This site on a NIPSNAP domain-containing protein from Paenibacillus mixes acidic and polar groups with exposed hydrophobic side chains across helices, strands and loops. A binder must cover the nonpolar patches while satisfying the polar groups it displaces from water.

Target sequence: MCKVFVEYTIDQENRLTYLYYMQKIIKQTGLELFEGTDQPGLFIEIWSDVNYTDYESMKIERLNPIKGSVWESFEDMILGGLSKLHIWHFSNPHTE

Starting nanobody (VHH): QVQLQESGGGLVQPGGSLRLSCAASGRTSISYYISWFRQAPGKEREFVATAMSTGNFRFYADSVQGRFTVSRDNAKNTVYLQMNSLKPEDTAVYYCAIVAEDDNGEPNVYWGQGTQVTVSS

Predicted starting complex, target first:
Amino acid sequence: MCKVFVEYTIDQENRLTYLYYMQKIIKQTGLELFEGTDQPGLFIEIWSDVNYTDYESMKIERLNPIKGSVWESFEDMILGGLSKLHIWHFSNPHTE
Amino acid sequence: QVQLQESGGGLVQPGGSLRLSCAASGRTSISYYISWFRQAPGKEREFVATAMSTGNFRFYADSVQGRFTVSRDNAKNTVYLQMNSLKPEDTAVYYCAIVAEDDNGEPNVYWGQGTQVTVSS
């Protein structure tokens, strides 16, 4: 099982706009979205069943979005811009 | 370098259907994202849809959701845009695009040349 985690902090003034925007993405993609219980504005996206090759492309696109794409708006909403977006690929630990 | 080639555009009546193809060639592996954009005369280019390489996850602009479907054939390194229930406002040049690393490891956006779709009575 593989998952991709995308982490960033949303500027407080953009919170409502961000959440409205993400509802559409969640509906179409099925990603899971969480906010830090003790860290208001810190969000984590969880994407399931994304293999490593797809993660590599996903990382490039999220950090370098095509102009006009759905991901471009994140530059303006993320506190500190896309340089503060962090993305990782995780898989189940092996016992061997 | 990555090269993208769109095809399948044409003239169609309102309510009709067309299937666009985007074939990728060059030094890229199949990307997680191949995206469709369109540009009507005098308008800015706008996002249409993205095909993700795994699962059935697709992402569509509101204006086309429910009418357009993206699919892919990884063996042919090709992404398709099935356009149904076409309307005059769908008239545009349709482009496919990908973000990929160039020979220096730097990310770049690669665009196809475009294919014209005209919806008219």

All structures and binding effects here were computed, and experiments would be needed to confirm them. Residues are numbered sequentially along each chain, not by an antibody scheme. Mutations were always in the binder, and each mutant was made from and compared with the baseline, the best design to that point.

## Mutant 1: T54S and R58T

Both CDR2 residues made only marginal contact, T54 with target D49 and D54, and R58 with target Q28. The mutant ranked level with the baseline and was not kept. S54 hydrogen-bonded to target D54 and T58 stayed peripheral, while binder Y32 and Y33 lost some packing. These gains and losses may have cancelled.

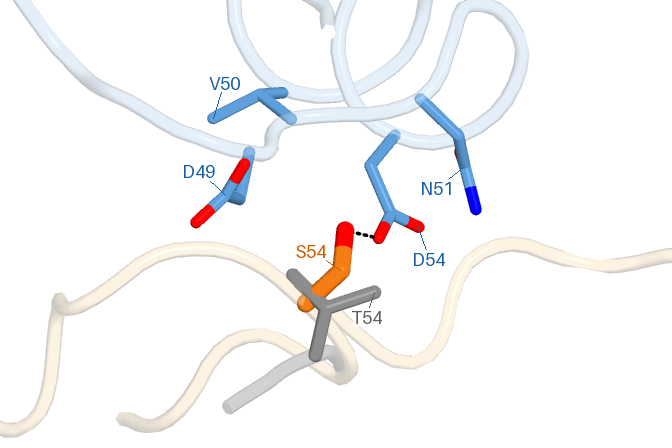
T54S near target D49, V50, N51 and D54, with the old side chain gray, the new one orange and target residues blue. Only one of the repeated predictions is pictured each time, with dashes for its possible hydrogen bonds; the text follows the consensus of the predictions, so the two can differ.

## Mutant 2: I98T and V99L

In CDR3, I98 grazed target I66, and V99 packed against target I60 and I66. The calculation strongly disfavored the pair and gave no reliable complex. Leucine may have crowded the patch, or threonine may have weakened the loop's hydrophobic support.

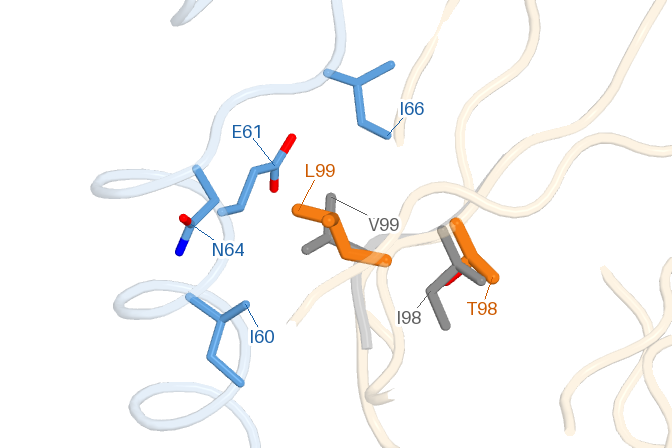
V99L and I98T beside target I60, E61, N64 and I66.

## Mutant 3: Y32K and T54R

Y32 in CDR1 lay against target D54, S57 and M58, while T54 sat at the fringe of target D49 and D54. Predicted binding was far weaker, and the binder could not be placed with confidence. Nearby acids evidently did not suffice to accommodate these long cationic side chains.

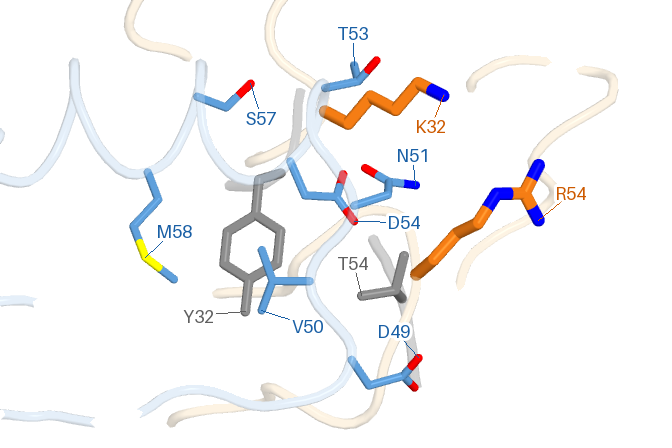
Y32K and T54R with target D49, N51, D54, S57 and M58.

## Mutant 4: F57Y and V99P

F57 in CDR2 rested on target T29, and V99 on target I60 and I66. This mutant scored above the baseline and replaced it. Y57 retained that packing, extended it to target W47 and V50, and hydrogen-bonded to the backbone of target S48. P99 packed on target S57, I60 and E61, with a backbone hydrogen bond to S57. Binder Y33 and M52 gained contacts, although Y32 and Y33 also shed some. The added hydroxyl and a stiffer CDR3 could each have helped.

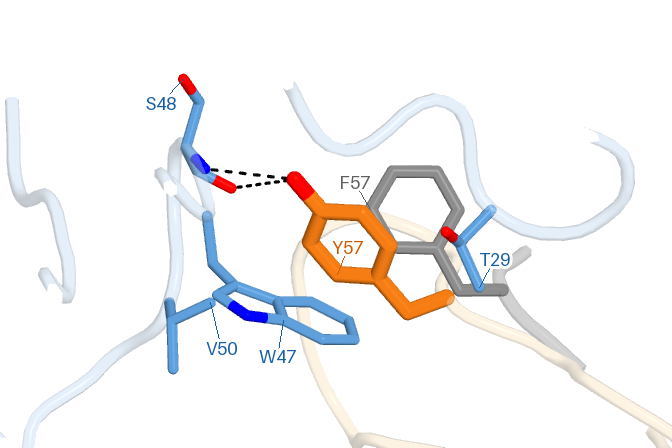
F57Y among target T29, W47, S48 and V50.

## Mutant 5: T54S and P99V

In the new baseline, T54 hydrogen-bonded to target D54 and the backbone of target D49 and N51, while P99 sat against target S57, I60 and E61. The mutant ranked lower. S54 kept only the bonds to D54, V99 returned to target I60 and I66, and binder M52 lost packing. Threonine's methyl group may have helped orient the polar network.

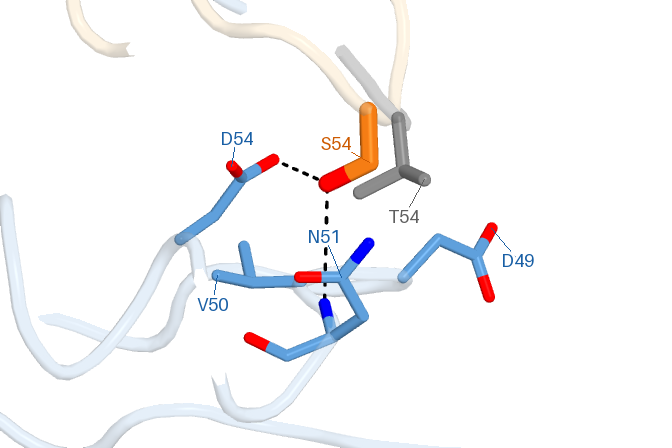
T54S facing target D49, V50, N51 and D54.

## Mutant 6: F59Q and P99K

F59 in CDR2 covered target Q28, T29, V70 and W71, and P99 contacted the target helix at S57, I60 and E61. The pair scored far below the baseline, without a dependable binding geometry. Replacing rings with flexible polar chains probably sacrificed packing, although either mutation could have been responsible.

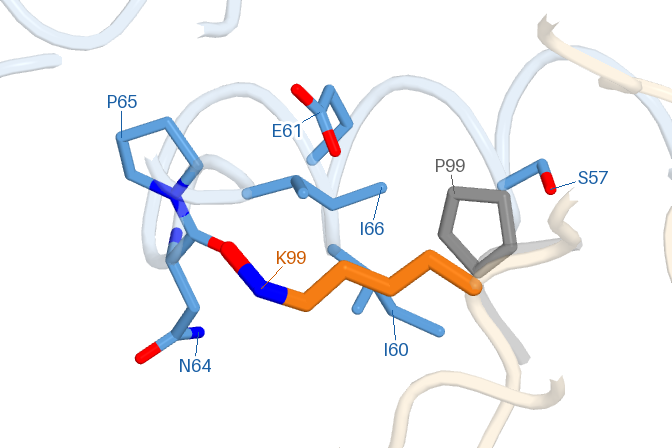
P99K near target S57, I60, E61 and I66.

## Mutant 7: F59G and I98T

These mutations removed the F59 ring from target Q28, T29, V70 and W71 and altered I98, which skimmed target S57. Predicted binding fell sharply, and no credible pose emerged. An uncovered hydrophobic patch was a plausible cause, but I98T had also been present in strongly disfavored mutant 2.

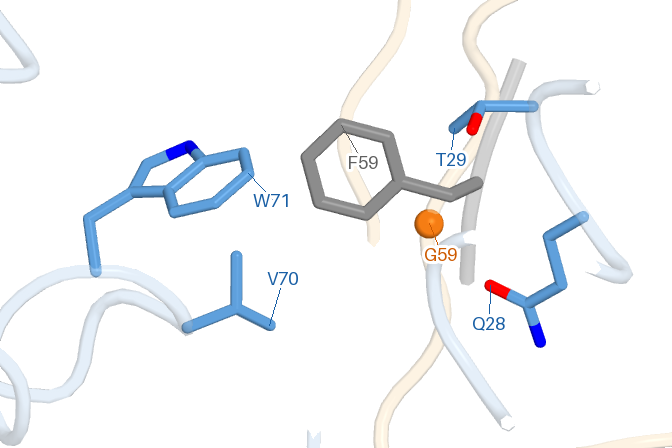
F59G opposite target Q28, T29, V70 and W71.

## Mutant 8: P99V and P107A

In CDR3, P99 packed on target S57, I60 and E61, and P107 on target N64. The ranking was essentially unchanged, so the baseline stood. V99 contacted target I60 and I66, and A107 still reached N64. New packing by binder F37, T54 and E101 may have offset lost hydrogen bonds. Proline at position 99 thus appeared dispensable in this combination.

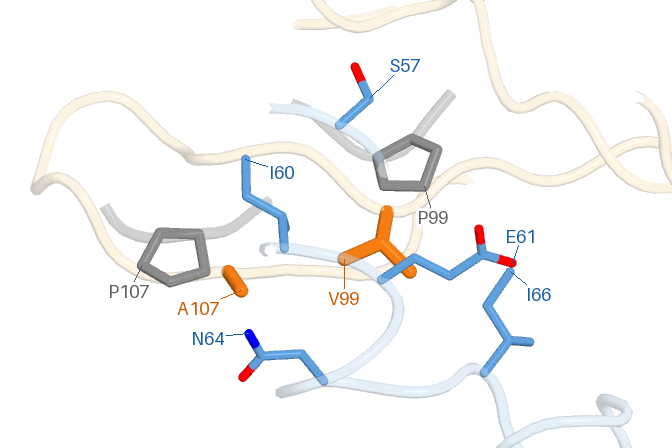
P99V and P107A alongside target S57, I60, E61, N64 and I66.

## Mutant 9: G55S and F59Y

G55 in CDR2 lay at the edge of target S48 and D49, and F59 packed on target Q28, T29, V70 and W71. The calculation had no clear preference, and neither mutation was retained. S55 remained marginal, while Y59 packed on target I25, Q28 and V70. Tyrosine presumably preserved enough aromatic surface to serve in place of phenylalanine.

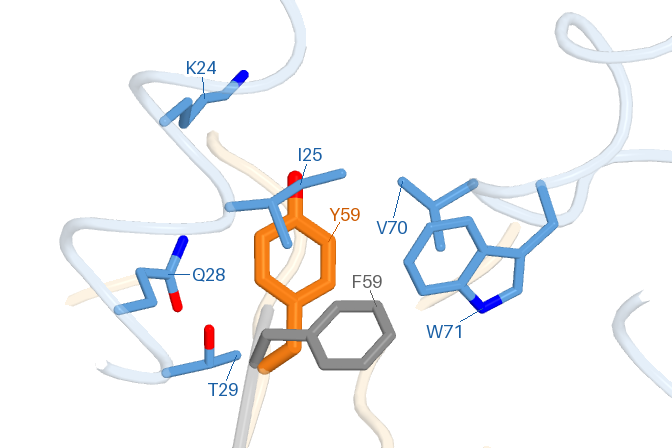
F59Y with target I25, Q28, T29, V70 and W71.

## Mutant 10: T54Y and V109F

T54 was hydrogen-bonded to target D49, N51 and D54, and V109 in CDR3 packed against target I66. Together the mutations were expected to hurt considerably. F109 added contact with target E61, but Y54 lost the bonds to the backbone of D49 and N51. A bulky ring probably could not reproduce threonine's short-range hydrogen bonding.

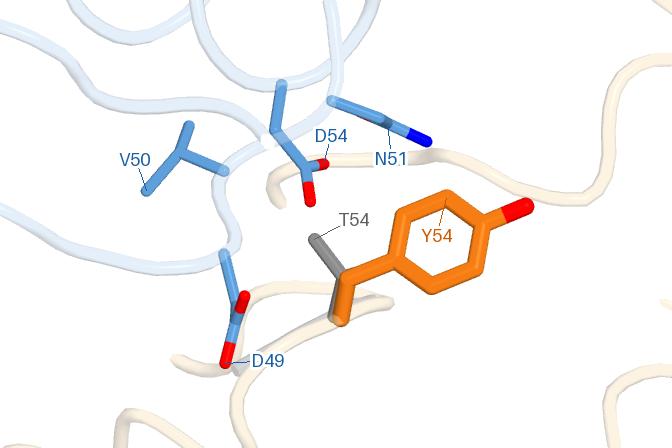
T54Y next to target D49, V50, N51 and D54.

## Mutant 11: Y33F and V109S

Y33 in CDR1 packed on target S57, M58 and E61 and hydrogen-bonded to target W71 and, through its backbone, target D54. V109 touched target I66. Predicted binding was weaker. F33 kept only the S57 and E61 contacts, while S109 still met I66. Both the missing tyrosine hydroxyl and a polar group beside isoleucine may have been costly.

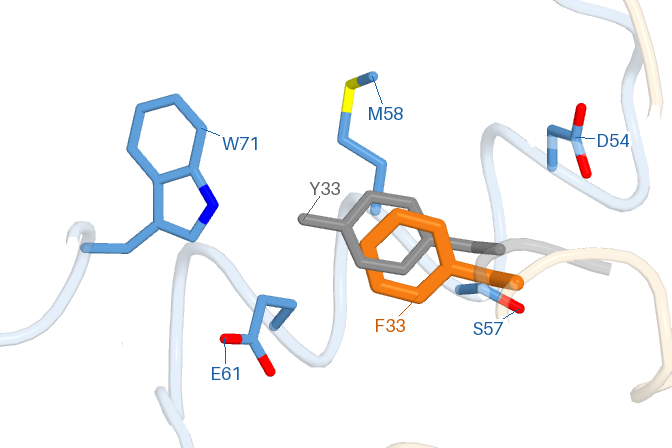
Y33F among target D54, S57, M58, E61 and W71.

## Mutant 12: Y33F and R58F

Here the hydroxyl of Y33, near target M58 and W71, was removed along with the charge of R58, which brushed target Q28 and T29. The mutant scored below the baseline. F33 again lost M58 and both hydrogen bonds, F58 stayed peripheral, and binder Q65 lost packing on Q28. The recurring losses suggested a role for the hydroxyl.

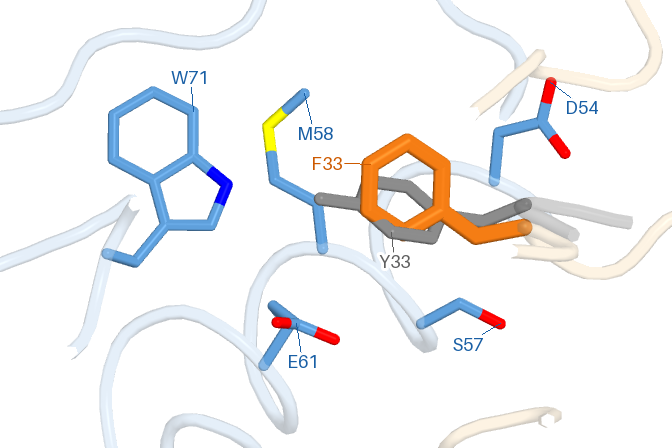
Y33F in front of target D54, S57, M58, E61 and W71.

## Mutant 13: G55L and P107T

G55 made slight contact with target S48 and D49, and P107 rested on target N64. The calculation disfavored this combination. L55 formed no persistent contact, and T107 packed on target I60 instead of N64. That shift may have mattered, since alanine had preserved the N64 contact in the neutral mutant 8.

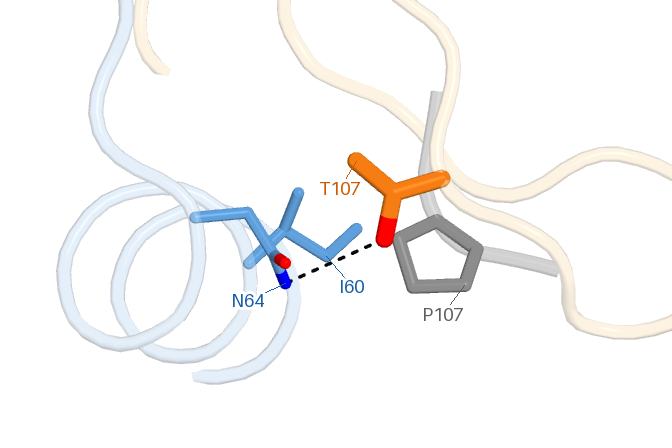
P107T near target I60 and N64.

## Mutant 14: A97V and N108I

These CDR3 residues were peripheral, A97 just reaching target I66 and N108 target I60. The mutant ranked lower. V97 remained marginal, I108 made no stable contact, and binder S53 lost its hydrogen bond to target N51. The added hydrophobic bulk found little to cover, though the contacts did not clearly explain the decline.

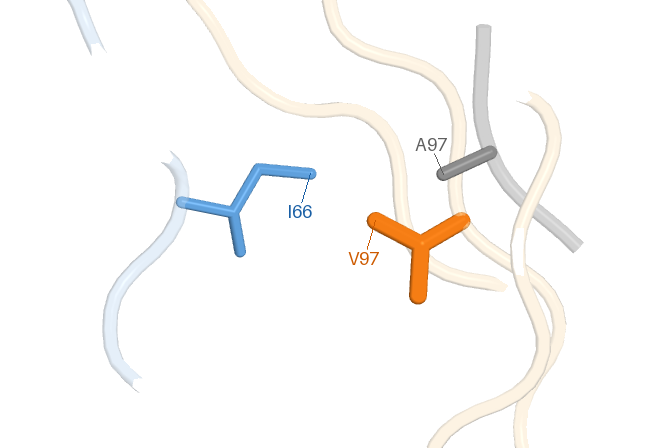
A97V beside target I66.

## Mutant 15: M52E and P99N

M52 in CDR2 packed among target W47, V50, D54 and M58, and P99 against target S57, I60 and E61. Predicted binding weakened. N99 hydrogen-bonded to E61 and the backbone of target N64, but E52 lost methionine's packing and placed a negative charge near target D54. Repulsion and lost hydrophobic contact probably outweighed the new bonds.

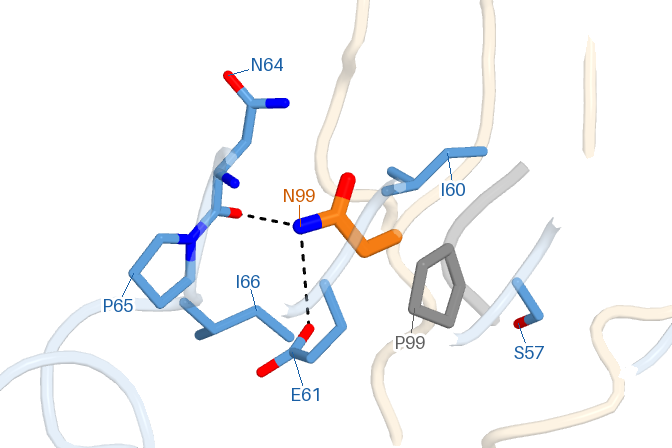
P99N with target S57, I60, E61, N64 and I66.

## Mutant 16: S31G and G55L

S31 in CDR1 grazed target T53 and D54, as G55 did target S48 and D49. The pair was favored by the calculation and became the baseline. G31 stayed marginal and L55 had no lasting target contact, leaving the gain unexplained by contacts. G55L had also appeared in disfavored mutant 13, so it was no guarantee of improvement.

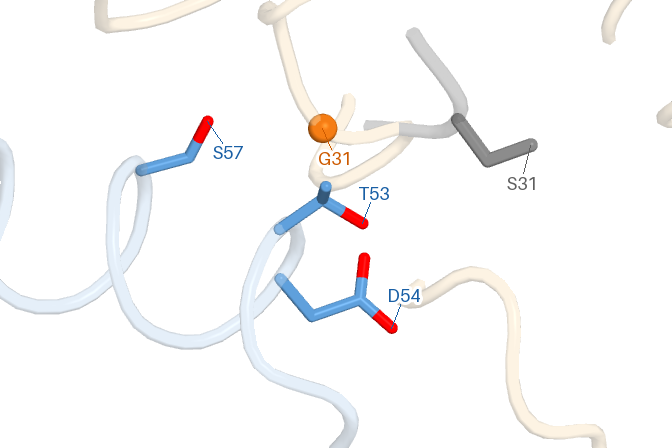
S31G near target T53, D54 and S57, with the old binder laid onto the new pose.

## Mutant 17: Y33F and R58L

Y33 packed on target S57, M58 and E61 and hydrogen-bonded to target W71, while R58 remained at the margin of target Q28 and T29. The mutations were expected to hurt. F33 lost M58 and W71, and L58 gained nothing. Y33F had now ranked lower with different partners, implicating the hydroxyl without isolating its effect.

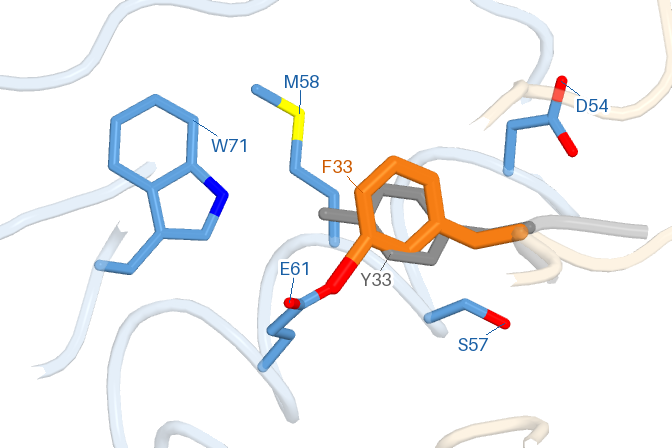
Y33F against target D54, S57, M58, E61 and W71.

## Mutant 18: S53G and N56R

In CDR2, S53 hydrogen-bonded to target N51 and D54, and N56 only skirted target D49. Predicted binding was stronger, and both mutations were kept. G53 retained just the backbone bond to D54, while R56 packed against D49 and formed a salt bridge with it. The charge pair likely more than compensated for the lost serine hydroxyl.

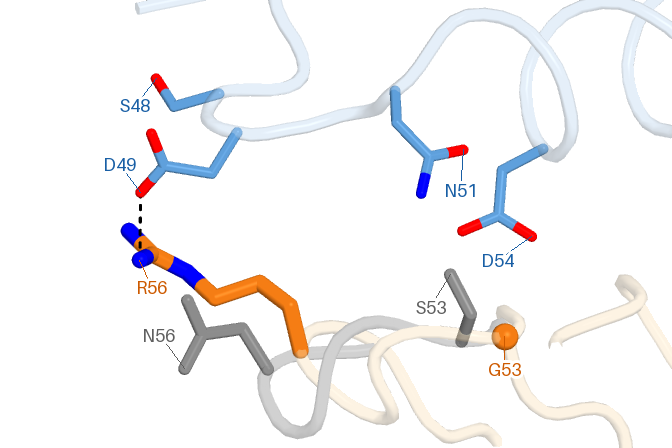
S53G and N56R facing target S48, D49, N51 and D54.

## Final design and site preferences

Mutant 18 was the best design, carrying S31G, S53G, G55L, N56R, F57Y and V99P. It ranked far above the start, with a confidently predicted interface.

Final sequence: QVQLQESGGGLVQPGGSLRLSCAASGRTSIGYYISWFRQAPGKEREFVATAMGTLRYRFYADSVQGRFTVSRDNAKNTVYLQMNSLKPEDTAVYYCAIPAEDDNGEPNVYWGQGTQVTVSS

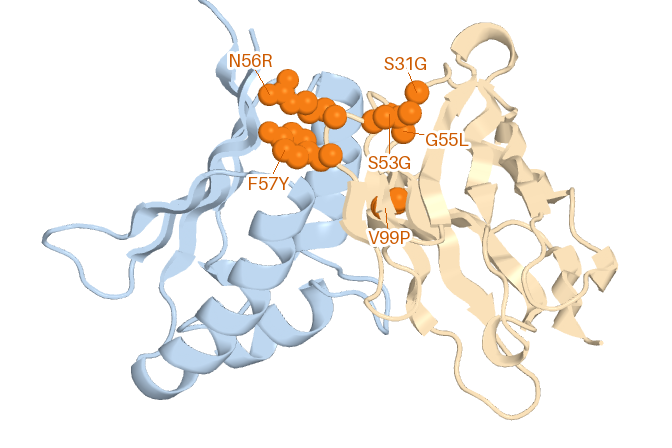
The final complex, with the target pale blue, the binder pale orange and side chains differing from the start as orange spheres.

The predictions favored a binder with tyrosine at 33 against target S57, M58 and E61, and hydrophobic methionine at 52 against target W47, V50 and M58. They also favored tyrosine at 57, reaching the backbone of target S48, and an aromatic ring at 59 over target I25, Q28 and V70. Near the target's acids, threonine suited binder position 54, and arginine at 56 paired with target D49.

In CDR3, compact proline or valine at 99 covered target I60, and binder P107 met target N64. Binder F37, V109 and W111 packed on target I66, while framework Y60, D62 and Q65 held target Q28 and K24 through polar contacts.

Because mutations came in pairs, individual assignments remained inferences. The calculations argued against an acid at binder position 52, large side chains at 54, leucine or lysine at 99, threonine at 98, and loss of the hydroxyl at 33 or the ring at 59.